The target is an HMA domain-containing protein from Campylobacter.

Target sequence: MKKILLLAAICGAVFAQQTYELNVPNMNCGGCAKKIEDAAKGVKGVTAVSYDLKSKDVNITADNGVNVMDVVNAIQAKKYKVGIKE

Starting antibody Fv, numbered sequentially along each chain: VH: QVQLQQSGPRLVRPSQTLSLTCAISGDSITKKVYFYSWIRQSPSRGLEWLGRTLSKSSGNDDYAVSVKSRITVNPDTSRNQFTLQLNSVTPEDTALYYCARDKALVVDTDDVTFYWGQGTLVTVSS VL: QSALTQPASVSGSPGQSITISCTGTSSNIGYNYDVSWYQQHPDKAPKVLLYEDSKRPSGVSSRFSGSKSGNTASLTISGLQAEDQADYHCSSYTSGNTTVFGGGTKLTVL

All the structures and binding effects described here are computed predictions, and however plausible they look, none has been measured.

## Step 1: VL Asn97

VL Asn97 rests against the target's Met69 and hydrogen-bonds to its Asp70 and Asn73. Does the antibody attach better with phenylalanine in its place?

No, it is predicted to attach less well. No reliable pose emerges, but phenylalanine cannot make those side-chain hydrogen bonds, which may explain the loss.

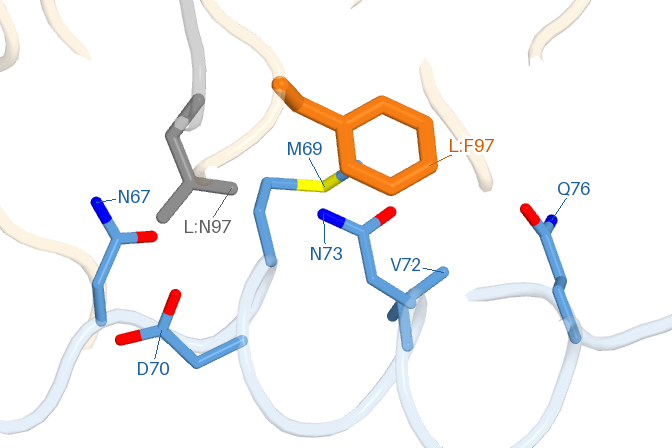
Phenylalanine (orange) in place of VL Asn97 (gray), overlaid on the earlier pose, with target residues including Met69, Asp70 and Asn73 in blue. Here and below, any dashes link polar atoms that lie close in one sampled model; the text follows the consensus of the predictions, so the two can differ.

## Step 2: VH Ser57

VH Ser57 only grazes the target's Tyr20. Does aspartate in its place loosen the antibody's hold?

No, the predicted hold is about the same, and the starting design remains the current lead. The aspartate just brushes target Gln18, apparently adding little.

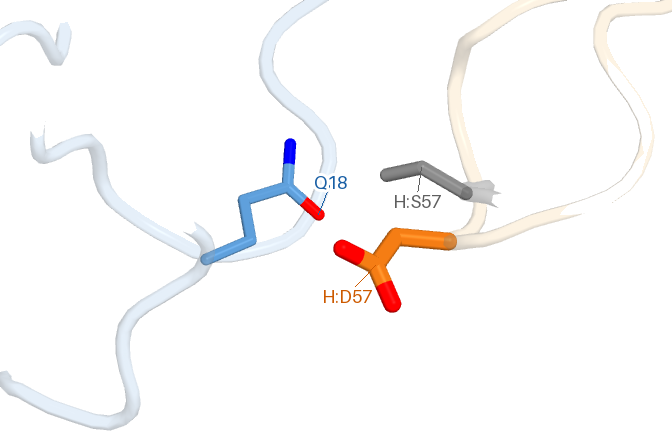
Aspartate in place of VH Ser57 near target Gln18, with the old binder overlaid on the new pose.

## Step 3: VH Asn60 and VL Asn97

VH Asn60 hydrogen-bonds to the target's Tyr20 and Val68 backbone, as VL Asn97 does to its Asp70 and Asn73. What happens with phenylalanine in place of VH Asn60 and tryptophan in place of VL Asn97?

Predicted binding falls sharply, and the antibody cannot be placed with confidence. Both substitutions trade a small polar group for a bulky ring, so either could be responsible.

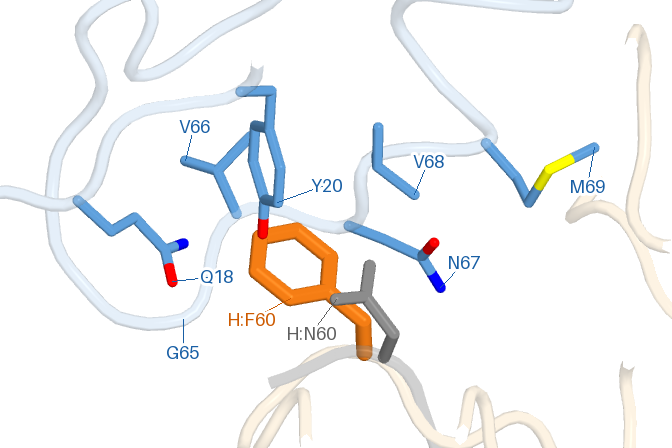
Phenylalanine in place of VH Asn60, overlaid on the earlier pose near target Tyr20, Asn67 and Val68.

## Step 4: VH Lys32 and Leu105

VH Lys32 touches target Glu86, while VH Leu105 lies against target Ile84, their backbones joined by a hydrogen bond. Does attachment improve with aspartate in place of VH Lys32 and glutamate in place of VH Leu105?

No, computed attachment is far weaker, with no dependable pose. One new acid may repel target Glu86 and the other may suit its greasy surroundings poorly, but their effects cannot be separated.

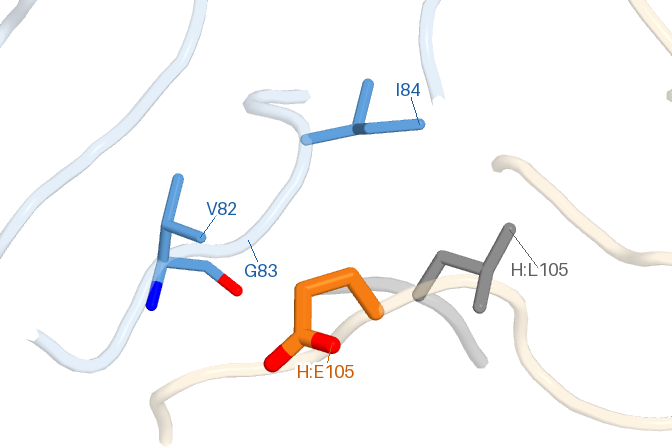
Glutamate in place of VH Leu105, overlaid on the earlier pose beside target Val82, Gly83 and Ile84.

## Step 5: VL Asn97

Does isoleucine in place of VL Asn97, which contacts the target's Met69, Asp70 and Asn73, weaken the hold?

Yes, the modelled hold is reduced, and the pose is uncertain. Like phenylalanine, isoleucine has no polar group, suggesting that this site needs more than hydrophobic contact.

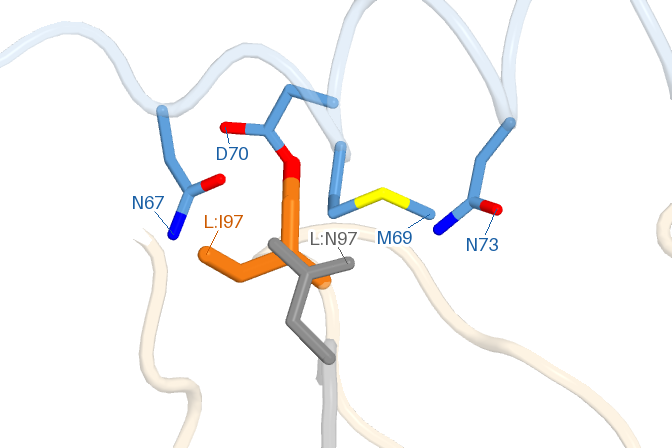
Isoleucine in place of VL Asn97, near target Met69, Asp70 and Asn73.

## Step 6: VH Asn60 and VL Tyr93

VH Asn60 bonds to the target's Tyr20 and Val68, and VL Tyr93 leans on its Met69. How does binding respond to tryptophan in place of VH Asn60 and asparagine in place of VL Tyr93?

It is predicted to drop steeply, leaving no trustworthy structure to inspect. A large ring may crowd VH position 60, although both steps that put one there include a second substitution.

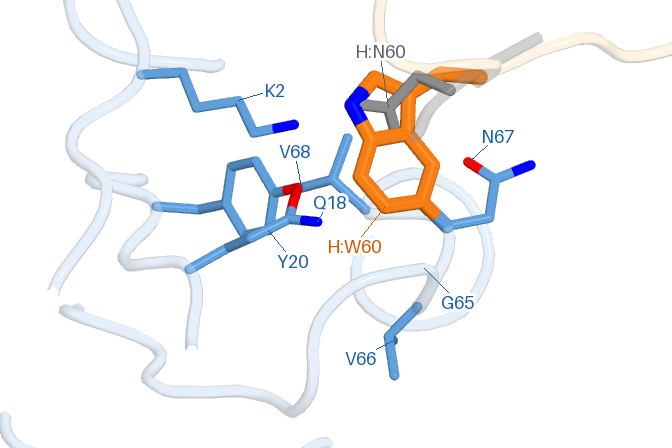
Tryptophan in place of VH Asn60, near target Tyr20, Asn67 and Val68.

## Step 7: VH Lys32 and VL Asn97

VH Lys32 meets the target's Glu86, and VL Asn97 its Met69, Asp70 and Asn73. Does the antibody attach better with arginine in place of each?

Yes, predicted attachment improves, and this becomes the current lead. VH Arg32 forms a salt bridge with target Glu86. VL Arg97 forms another with target Asp70 and lies along Asn67 and Met69, though VL Tyr93 loses its contact with that methionine. Pairing long, positive side chains with acids probably helps, but the gain belongs to the two substitutions together.

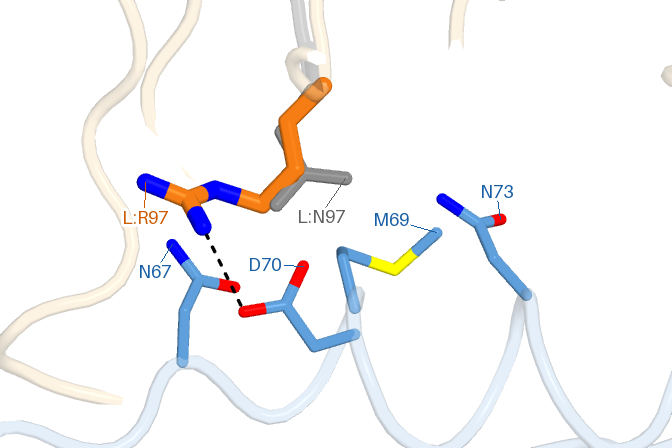
Arginine in place of VL Asn97, near target Asn67, Met69 and Asp70.

## Step 8: VH Ser57

Does tyrosine in place of VH Ser57, which scarcely reaches target Tyr20, reduce the hold?

No, the computed hold becomes much firmer, and the tyrosine joins the current lead. It nestles against the target's Tyr20 and Ile84 and hydrogen-bonds to its Glu21 backbone. Nearby, VH Leu54 now touches target Ile84, while VH Lys56 gains a salt bridge to target Glu21 and a hydrogen bond to the target's Lys85 backbone. The ring seems to fill space that serine and aspartate leave empty.

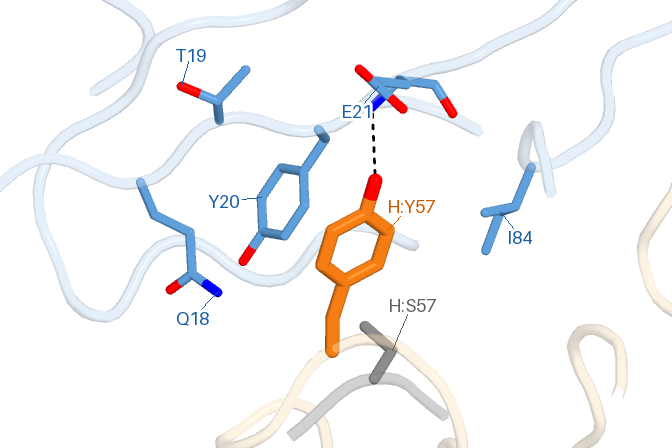
Tyrosine in place of VH Ser57, among target Tyr20, Glu21 and Ile84.

## Step 9: VL Arg97

VL Arg97 lies along the target's Asn67 and Met69 and pairs with its Asp70. What does serine in its place do to binding?

It reduces predicted binding, so arginine stays. Serine hydrogen-bonds to target Asp70 and Asn73 but gives up the salt bridge and packing, and other contacts rearrange. Arginine's charge and reach appear to offer more than polarity alone.

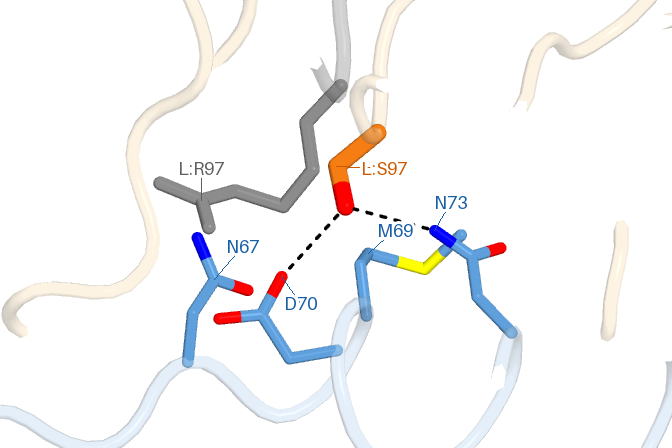
Serine in place of VL Arg97, near target Met69, Asp70 and Asn73.

## Step 10: VH Leu54 and Asp108

VH Leu54 touches target Ile84, and VH Asp108 forms a salt bridge with target Lys81. Is attachment better with tyrosine in place of VH Leu54 and tryptophan in place of VH Asp108?

No, it is expected to be weaker. The tyrosine meets target Val68 and the tryptophan covers target Asn23, Pro25 and Gly83, but the antibody shifts. VH Arg32 loses its salt bridge, VH Val33 leaves target Ile84 and VH Phe35 leaves target Met69, losses that probably outweigh the gains.

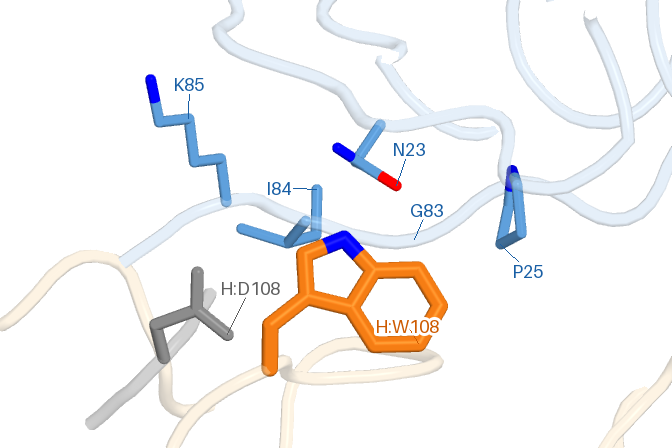
Tryptophan in place of VH Asp108 near target Asn23, Pro25 and Gly83, with the old binder overlaid on the new pose.

## Step 11: VH Tyr57 and Leu105

VH Tyr57 engages the target's Tyr20, Glu21 and Ile84, sharing the last with VH Leu105. Does the hold weaken with aspartate in place of VH Tyr57 and phenylalanine in place of VH Leu105?

Yes, the predicted hold is greatly reduced. The pose shifts, and the aspartate only skims target Tyr20. The phenylalanine keeps the backbone bond to target Ile84 but rests on target Met69. Losing the tyrosine is a likely cause, given steps 2 and 8, though the phenylalanine may contribute.

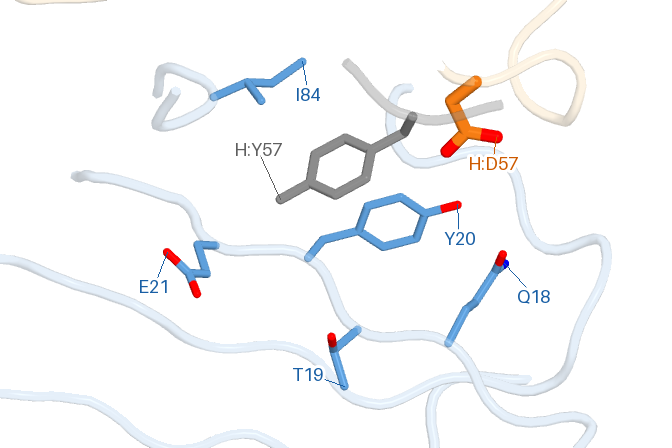
Aspartate in place of VH Tyr57, near target Tyr20, Glu21 and Ile84.

## Step 12: VL Ser95

VL Ser95 makes no lasting contact with the target. What follows from putting threonine in its place?

Computed binding is essentially unaltered, and the substitution is not kept. Threonine finds no consistent partner either, and the loss of a hydrogen bond between VL Asn32 and target Gln76 seems to cost little.

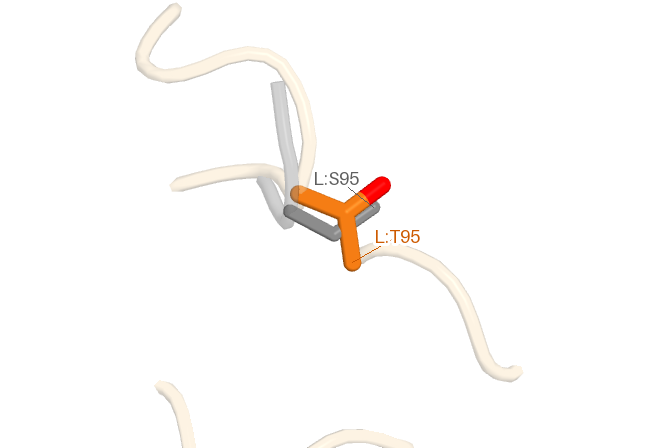
Threonine in place of VL Ser95, with no target residue close enough to show.

## Step 13: VH Tyr57 and VL Asn32

VH Tyr57 sits against the target's Tyr20 and Ile84, while VL Asn32 hydrogen-bonds to its Gln76. Does attachment improve with arginine in place of VH Tyr57 and glycine in place of VL Asn32?

No, modelled attachment is far poorer. The arginine bonds to the target's Lys85 backbone without reproducing the ring's packing, and the contacts VH Leu54 and Lys56 gained in step 8 disappear. The glycine hardly reaches target Gln76 and Lys79. The missing tyrosine is again a plausible cause, although this step does not isolate it.

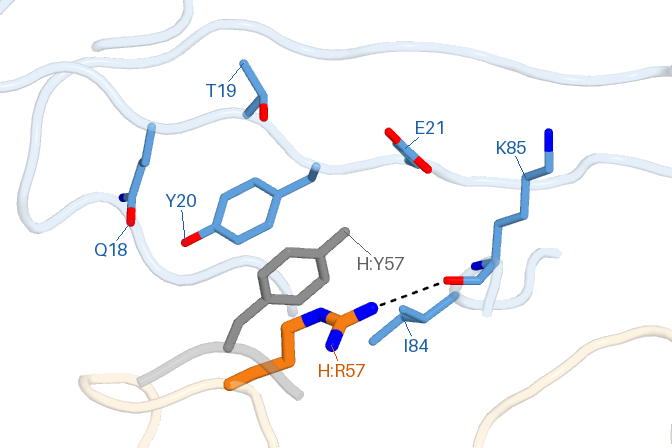
Arginine in place of VH Tyr57, near target Tyr20, Ile84 and Lys85.

## Step 14: VH Val33 and Asp108

VH Val33 touches target Ile84, and VH Asp108 pairs with target Lys81. Is the hold reduced by alanine in place of VH Val33 and serine in place of VH Asp108?

No, it is predicted to become firmer, and both substitutions enter the current lead. Alanine still touches target Ile84, while serine has no stable partner. VH Leu105 gains contact with target Val72 and Gly83, and VH Lys56 trades its salt bridge for contact with target Ile84, which VH Leu54 leaves. Smaller side chains may let the loops settle more comfortably, but the contacts do not clearly explain the gain.

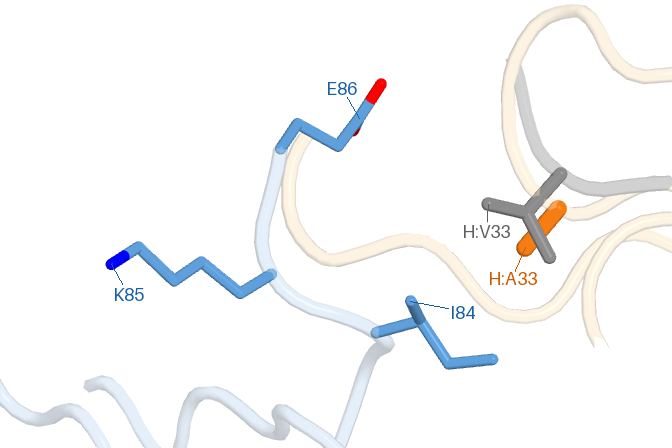
Alanine in place of VH Val33, beside target Ile84, Lys85 and Glu86.

## Step 15: VL Tyr31 and Tyr93

VL Tyr31 brushes target Asn73, while VL Tyr93 hydrogen-bonds to that residue and presses against both it and target Met69. What is the effect of serine in place of VL Tyr31 and threonine in place of VL Tyr93?

Predicted binding is reduced, so both tyrosines stay. Neither replacement keeps steady contact with the target, presumably because they are too short.

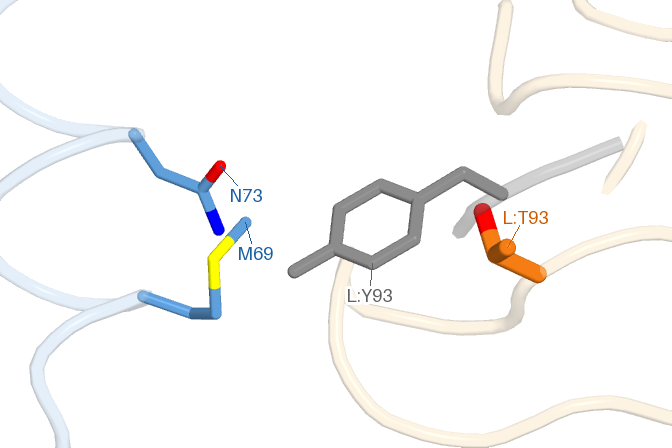
Threonine in place of VL Tyr93, near target Met69 and Asn73.

## What the predictions favor

The best design comes from step 14 and is predicted to bind far better than the starting antibody. It carries VH Arg32, Ala33, Tyr57 and Ser108, together with VL Arg97.

Final sequence: VH: QVQLQQSGPRLVRPSQTLSLTCAISGDSITKRAYFYSWIRQSPSRGLEWLGRTLSKYSGNDDYAVSVKSRITVNPDTSRNQFTLQLNSVTPEDTALYYCARDKALVVSTDDVTFYWGQGTLVTVSS VL: QSALTQPASVSGSPGQSITISCTGTSSNIGYNYDVSWYQQHPDKAPKVLLYEDSKRPSGVSSRFSGSKSGNTASLTISGLQAEDQADYHCSSYTSGRTTVFGGGTKLTVL

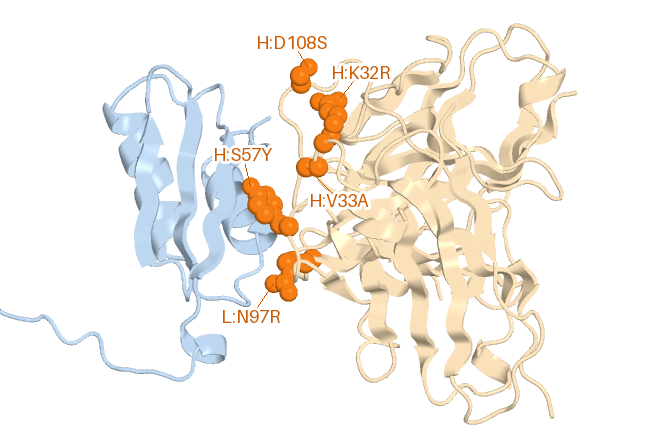
The final complex, with the target in pale blue, the antibody in pale orange and the substituted side chains as orange spheres.

The predictions favor a binder that covers the target's hydrophobic Ile84 and Met69 and pairs with the acids beside them. The clearest single gain is tyrosine at VH 57, spanning target Tyr20 and Ile84. VH Leu105 adds hydrophobic packing and a backbone hydrogen bond, VH Val107 covers target Pro25, and the rings of VH Phe35 and VL Tyr93 meet target Met69.

Around that core, the favored design has arginines at VH 32 and VL 97 facing target Glu86 and Asp70, and a compact hydrogen-bonding asparagine at VH 60. Small residues at VH 33 and 108 are favored as a pair.

The predictions argue against purely hydrophobic side chains at VL 97. Less certainly, because those substitutions come in pairs, they also disfavor bulky rings at VH 54, 60 and 108, acids at VH 32 and 105, and giving up the tyrosines at VH 57 and VL 93.